Design review of a minibinder against Kiloniella diadenosine tetraphosphate hydrolase

The target was diadenosine tetraphosphate hydrolase from Kiloniella: MAFALHERLKADTVTITELEHCRVLLMNDSQYPWLILVPRYNDLRDLHDLSEDLFAPVMEEIRYVSEVLTKECDAFKINVAALGNMVPQLHIHIIARFEDDAAWPGPVWGVKEPRPYAIDDLKAIKSKLGTAIEGGCKSPE

The starting minibinder was: GKKRILLKKQEGSSWETLIIEYEDDDEAERKVMAVVKEWAEKNGLDVEKIKKKYLGYLQNQLVNMEGDEVEFVLEKPKN

Computed backbone of the complex, before any changes:
Amino acid sequence: MAFALHERLKADTVTITELEHCRVLLMNDSQYPWLILVPRYNDLRDLHDLSEDLFAPVMEEIRYVSEVLTKECDAFKINVAALGNMVPQLHIHIIARFEDDAAWPGPVWGVKEPRPYAIDDLKAIKSKLGTAIEGGCKSPE
Amino acid sequence: GKKRILLKKQEGSSWETLIIEYEDDDEAERKVMAVVKEWAEKNGLDVEKIKKKYLGYLQNQLVNMEGDEVEFVLEKPKN
Repeated sequence: MAFALHERLKADTVTITELEHCRVLLMNDSQYPWLILVPRYNDLRDLHDLSEDLFAPVMEEIRYVSEVLTKECDAFKINVAALGNMVPQLHIHIIARFEDDAAWPGPVWGVKEPRPYAIDDLKAIKSKLGTAIEGGCKSPE
Repeated sequence: GKKRILLKKQEGSSWETLIIEYEDDDEAERKVMAVVKEWAEKNGLDVEKIKKKYLGYLQNQLVNMEGDEVEFVLEKPKN
């Protein structure tokens, strides 16, 4: 069976790139630099569903993307969460946080309505983050 | 070449399909969002909330587009 992204994730995001194990998505909410990693394996609901062979590599991809997002956005902190009851497909949020962001100091959920990017800004951040993630991916090149 | 949006909108228990041709993102947004507004009004939905939601969805589809045609779906909220 081919991997398929859940329709709600597909609707809410643009695809940044593919890593060895995860698809990297950008949430279309300009209030936060907000990435989502989706391991491309069927029948995964939660992190504990990852086999031992996959858990460490997926966690390494989370660590790597967190580092890239910190550098590219000059983030104060990164929030990492596997929240999302309405989308049972395993997905991991990686969110750059700033002391003056719209939800600080709380989590980004339930605070403000999403604010879509202007489409040219969406294209620009997709390109910037895609290049940064791909540039360090599978190093050395 | 011209690009196309295959717009499917829910009308009660049935569906209607429109073909929207466009050349750039501004034209796509203008044409699609006019349909979204009309659809929201016809179905008694919160027009401003619906427009904001589907603008984001449209932007994602336009940015994710790999060819000259993309599907775009208007579906009534499930509550």

All structures and effects on binding described here were computed, and none was measured in an experiment.

The first design combined Y57L and V63Q in the binder's second helix, and by the model it was far less likely to bind than the start. Y57 had rested against target A11, and V63 had sat among target V14, I119, L122, K123 and K126. The mutant could not be placed reliably on the target. A polar glutamine may have suited that largely hydrocarbon patch poorly, but either mutation could have been responsible. The start remained the running best.

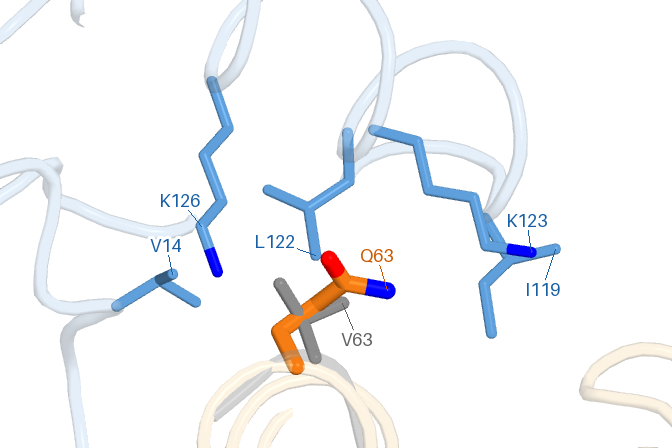
Binder V63Q, with the old side chain in gray, the new one in orange, and target V14, I119, L122, K123 and K126 in blue. Only one of the repeated predictions is pictured each time, with dashes for its possible hydrogen bonds; the text follows the consensus of the predictions, so the two can differ.

F72L, in the binder's third strand, was expected to give a stronger binder and became part of the running best. Neither phenylalanine nor leucine made consistent contact with the target, so the contacts did not explain the gain.

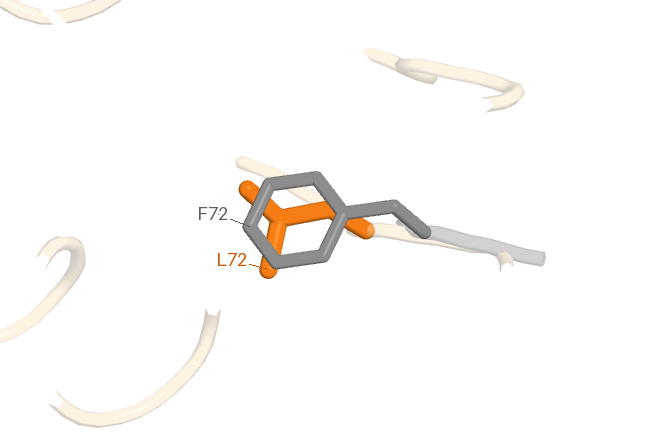
Binder F72L, with no target residue near enough to be drawn.

Pairing L55F with N64H in the second helix made binding much less likely, by the model. Binder N64 had hydrogen-bonded to the backbone of target T13 and T15. Histidine kept the T15 bond but lost that to T13, while F55 reached target P116. The binder shifted, breaking bonds from its G56 to target N28 and from its N60 to the backbone of target A11 and D12. New contacts, including a salt bridge from binder K53 to target E7, apparently did not compensate. Neither mutation was kept.

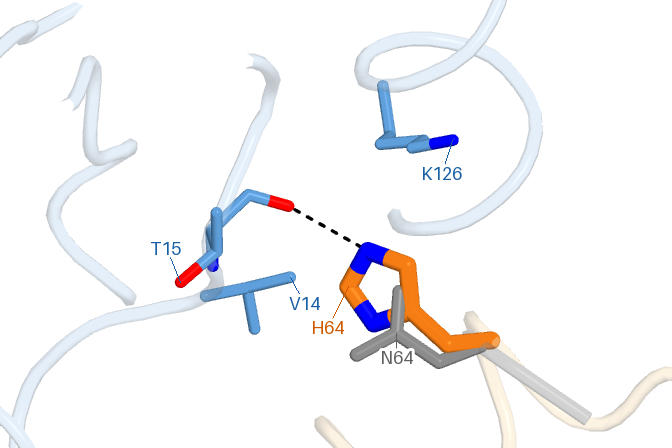
Binder N64H near target V14, T15 and K126, with the old binder laid onto the new pose.

The design carrying N60R, also in the second helix, was expected to be a far weaker binder and was dropped. N60 had hydrogen-bonded to target N28 and the backbone of A11 and D12 while lying against T13 and V14. With arginine, no dependable arrangement of the complex emerged. The long, charged side chain probably could not fit where the compact amide had.

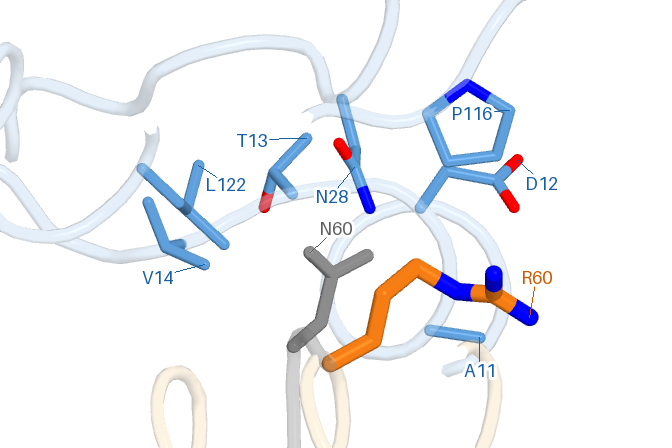
Binder N60R among target A11, D12, T13, V14 and N28.

K52R, earlier in the same helix, made the design more likely to bind, by the model, and joined F72L in the running best. Lysine had leaned on target P116, whereas arginine only grazed target E113, P114 and P116. The charge was unchanged, and such light contacts offered no clear reason for the improvement.

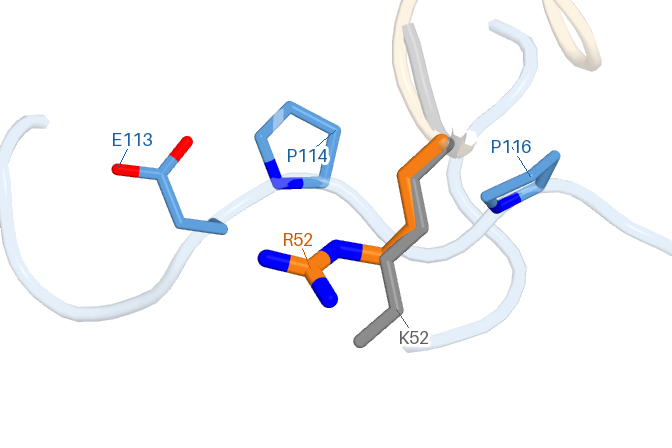
Binder K52R beside target E113, P114 and P116.

With E29I in the first helix, the design was about as likely to bind as the running best, by the model. Isoleucine settled against target I119, which glutamate had only brushed. However, binder L62 and V63 lost touch with I119, and binder K49 lost its salt bridge to target E113. The gain and losses may have cancelled, and E29 stayed.

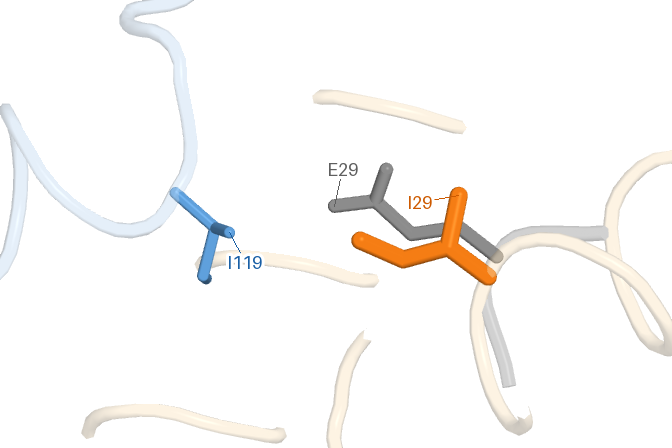
Binder E29I next to target I119.

Q59M, in the second helix, was expected to produce a much weaker binder. Glutamine had hydrogen-bonded to target N28 and the backbone of Y117 while touching I119. Methionine, similar in size but lacking the amide, kept only the I119 contact. New hydrogen bonds from binder Y57 to target D12 and from binder Q61 to the backbone of target K10 seemed an inadequate replacement, and the mutation was discarded.

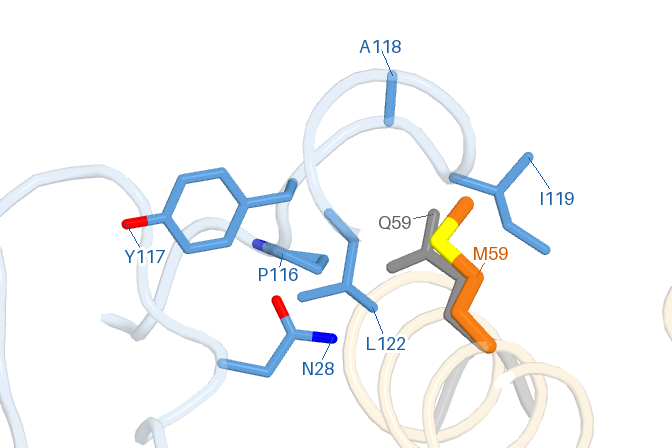
Binder Q59M with target N28, Y117, I119 and their neighbours.

Q59L at the same position left the design far less likely to bind than the running best, by the model. Leucine also met target I119 without making the glutamine's hydrogen bonds, and the backbone bond from binder G56 to target N28 disappeared. This suggested that hydrophobic contact alone was insufficient here. Q59 was retained.

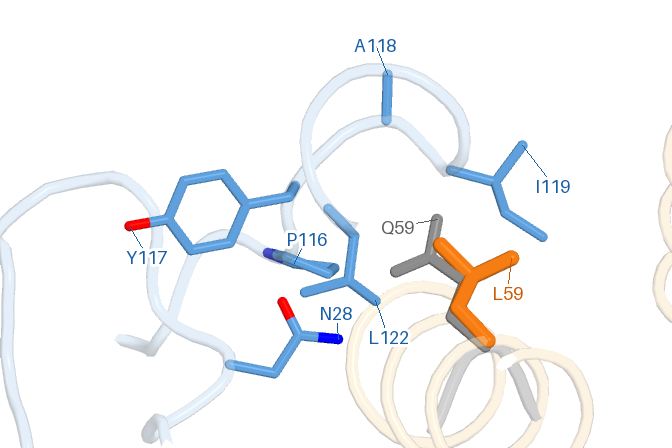
Binder Q59L facing target N28, P116, Y117 and I119.

The next design made V63F in the second helix and was expected to be a far weaker binder. Valine had nestled between target V14, I119, L122, K123 and K126, but the phenylalanine variant had no reliable placement and was set aside. Since both residues are hydrophobic, the likely problem was the size or shape of the ring.

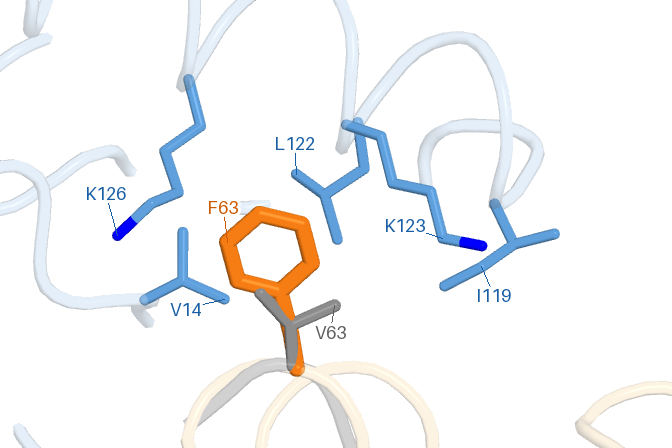
Binder V63F amid target V14, I119, L122, K123 and K126.

By the model, Y57G made binding much less likely. The binder's tyrosine had hydrogen-bonded to target R8 and covered A11, and glycine left only a faint contact with A11. Glycine also tends to destabilize helices, which may have added to the cost of losing the side chain. The running best was unchanged.

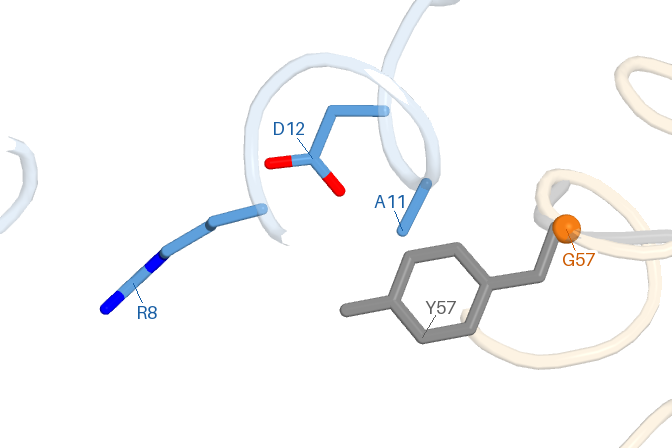
Binder Y57G opposite target R8, A11 and D12.

N60D yielded a design expected to be a much weaker binder, and it was not kept. Aspartate still touched target V14 and found the backbone of T15, but the bonds to target A11, D12 and N28 were gone. The binder shifted and also lost the bond from its G56 to target N28. Aspartate has nearly the shape of asparagine but cannot donate hydrogen bonds, which pointed to a need for the amide, although a negative charge near target D12 may also have hurt.

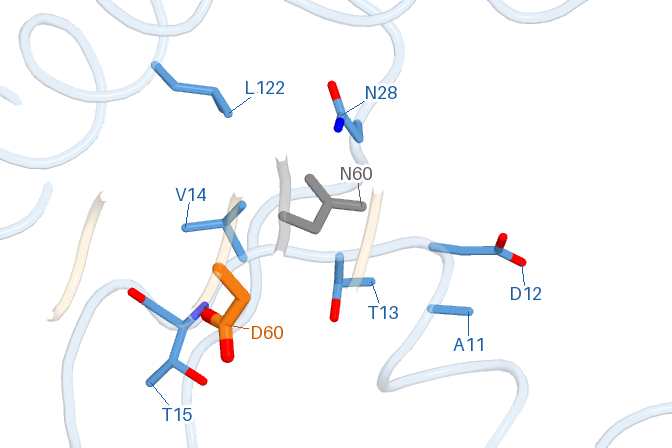
Binder N60D with target A11 through T15, N28 and L122.

I5V in the first strand and R52M in the second helix together left the expected binding strength essentially unchanged. Binder position 5 had no lasting target contact with either residue. M52 lay against target R115 and P116, replacing the arginine's glancing contacts, and binder E29 drew closer to target I119. A positive charge at position 52 thus seemed dispensable, at least alongside I5V. Neither mutation was carried forward.

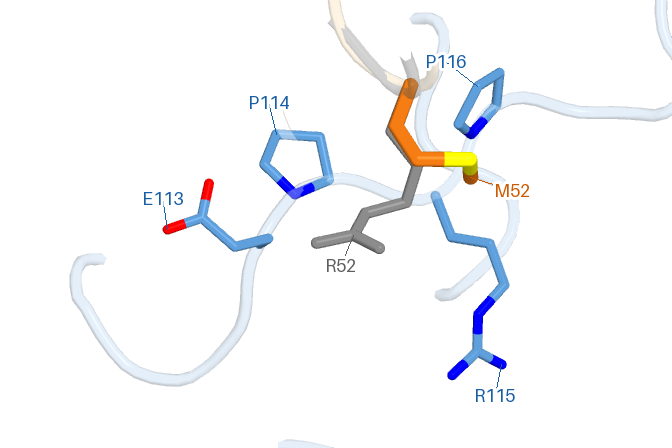
Binder R52M alongside target E113, P114, R115 and P116.

The design with G56R and Y57N, neighbours in the second helix, was far less likely to bind, by the model. R56 formed a salt bridge with target D12, hydrogen-bonded to the backbone of N28 and reached P114 and P116, in place of the glycine's backbone bond to N28. N57 still touched target A11 but lacked the bond to R8, and binder K49 lost its salt bridge to target E113. Crowding at position 56, loss of the tyrosine, or both could have outweighed the new contacts. The pair was dropped.

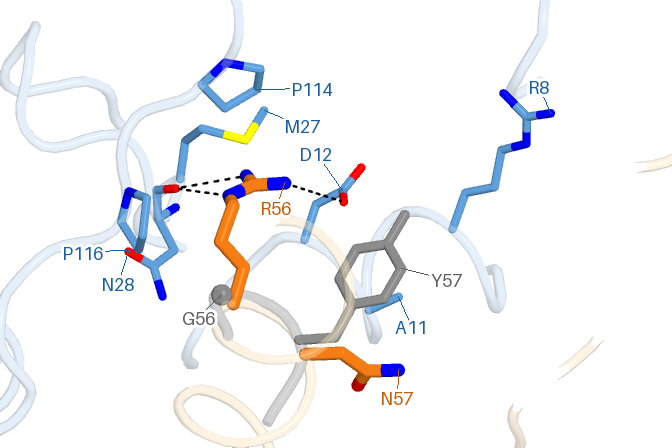
Binder G56R and Y57N near target R8, A11, D12, N28, P114 and P116.

A weaker binder was expected from Y57V, so the tyrosine stayed. Valine made no bond to target R8 and scarcely reached A11. The penalty was smaller than with glycine despite similar contacts, perhaps because glycine loosened the helix more. Both results suggested that this binder position needed a longer side chain.

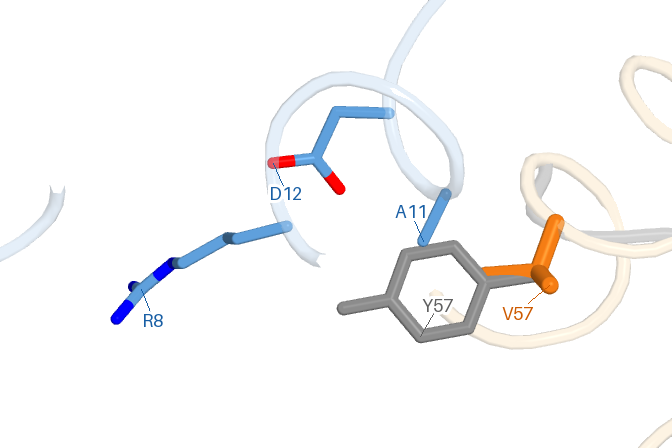
Binder Y57V beside target R8, A11 and D12.

E29F in the first helix made the design much less likely to bind, by the model, and was rejected. The ring lay against target I119, while binder D25 and Q59 lost their contacts with that residue. Because isoleucine had been tolerated here, the bulkier ring displacing its neighbours was a more plausible cause than the loss of charge.

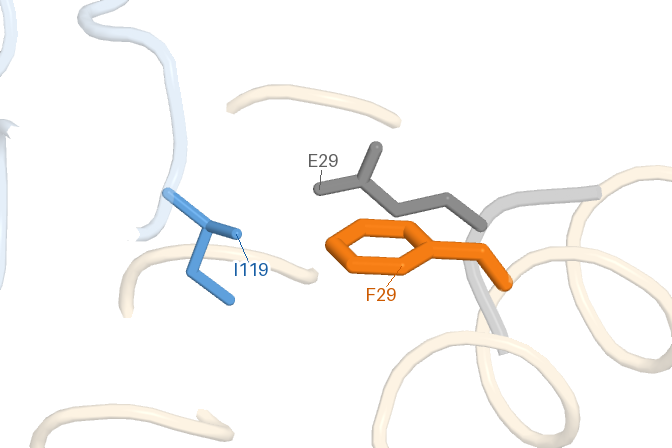
Binder E29F next to target I119.

The Q59W design was expected to be a weaker binder than the running best and was not adopted. Tryptophan touched target I119 but lost the bonds to N28 and Y117, and binder V63 came away from target I119 and K123. Binder Y57 and Q61 gained the same hydrogen bonds as with methionine. The missing amide again seemed to matter, though the contacts did not show why tryptophan cost less than methionine or leucine.

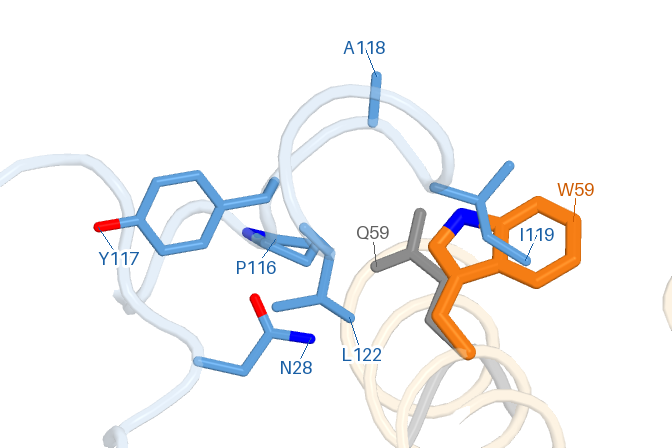
Binder Q59W with target N28, Y117, I119 and nearby residues.

Combining D25L in the first helix with N60S in the second made binding far less likely, by the model. Binder D25 had touched target I119 and formed a salt bridge with K123, and binder N60 had linked target A11, D12 and N28. The mutant's position on the target was too uncertain to read contacts from. Leucine cannot form a salt bridge and serine may have been too short, but their effects could not be separated. Both were discarded.

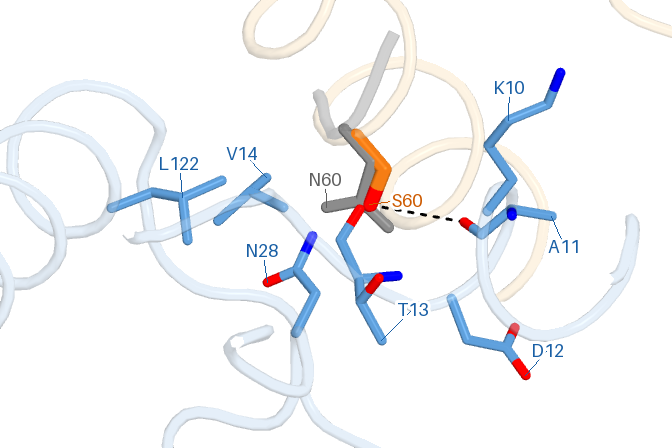
Binder N60S among target K10 through V14, N28 and L122.

D26Y in the first helix and Y57R in the second gave a design expected to be a stronger binder, which became the running best. Binder D26 had made no regular target contact, whereas Y26 lay against target I119 and hydrogen-bonded to D120. R57 kept the contact with target A11 and traded the bond to R8 for a salt bridge with D12. These gains apparently outweighed the nearby positive charge of target R8 and the lost contact between binder V63 and target I119. Neither mutation was tested alone, so the credit belonged to the pair.

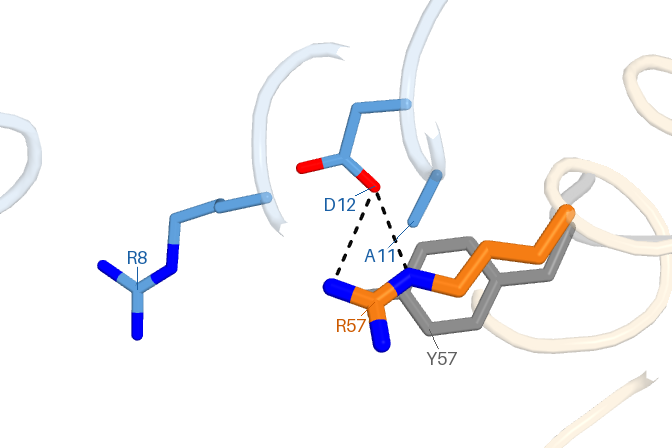
Binder Y57R opposite target R8, A11 and D12.

That design, carrying D26Y, K52R, Y57R and F72L, was the best overall. Its interface was predicted with confidence, and by the model it was far more likely to bind than the start.

Its sequence was: GKKRILLKKQEGSSWETLIIEYEDDYEAERKVMAVVKEWAEKNGLDVEKIKRKYLGRLQNQLVNMEGDEVELVLEKPKN

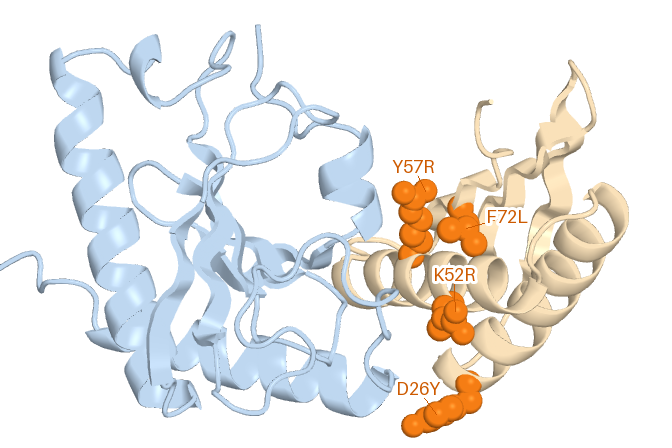
The whole final complex, with the target in pale blue, the binder in pale orange and the side chains that differ from the start as orange spheres.

The predictions favored a binder whose second helix presented amides to the target's backbone and to target N28. Binder Q59 bonded to target N28 and Y117, binder N60 to target A11, D12 and N28, and binder N64 to target T13 and T15. Every design that replaced one of these was expected to bind more weakly, although N64 was changed only together with L55. The same helix did best with a compact hydrophobic valine at position 63, facing target V14 and L122, and with a long side chain at 57 that could cover target A11 and make a polar contact with R8 or D12. Glycine at 56 also appeared worth keeping, on the limited evidence of a paired mutation.

Around that core, the best design met target I119 with binder D25, Y26 and E29, and held salt bridges from binder D25 to target K123 and from binder K49 to target E113. Arginine was preferred to lysine at binder position 52, where methionine seemed tolerated, and leucine was preferred to phenylalanine at 72, away from the interface. The predictions argued against hydrophobic replacements for binder Q59, charged residues at 60, short side chains at 57, and phenylalanine at 29 or 63.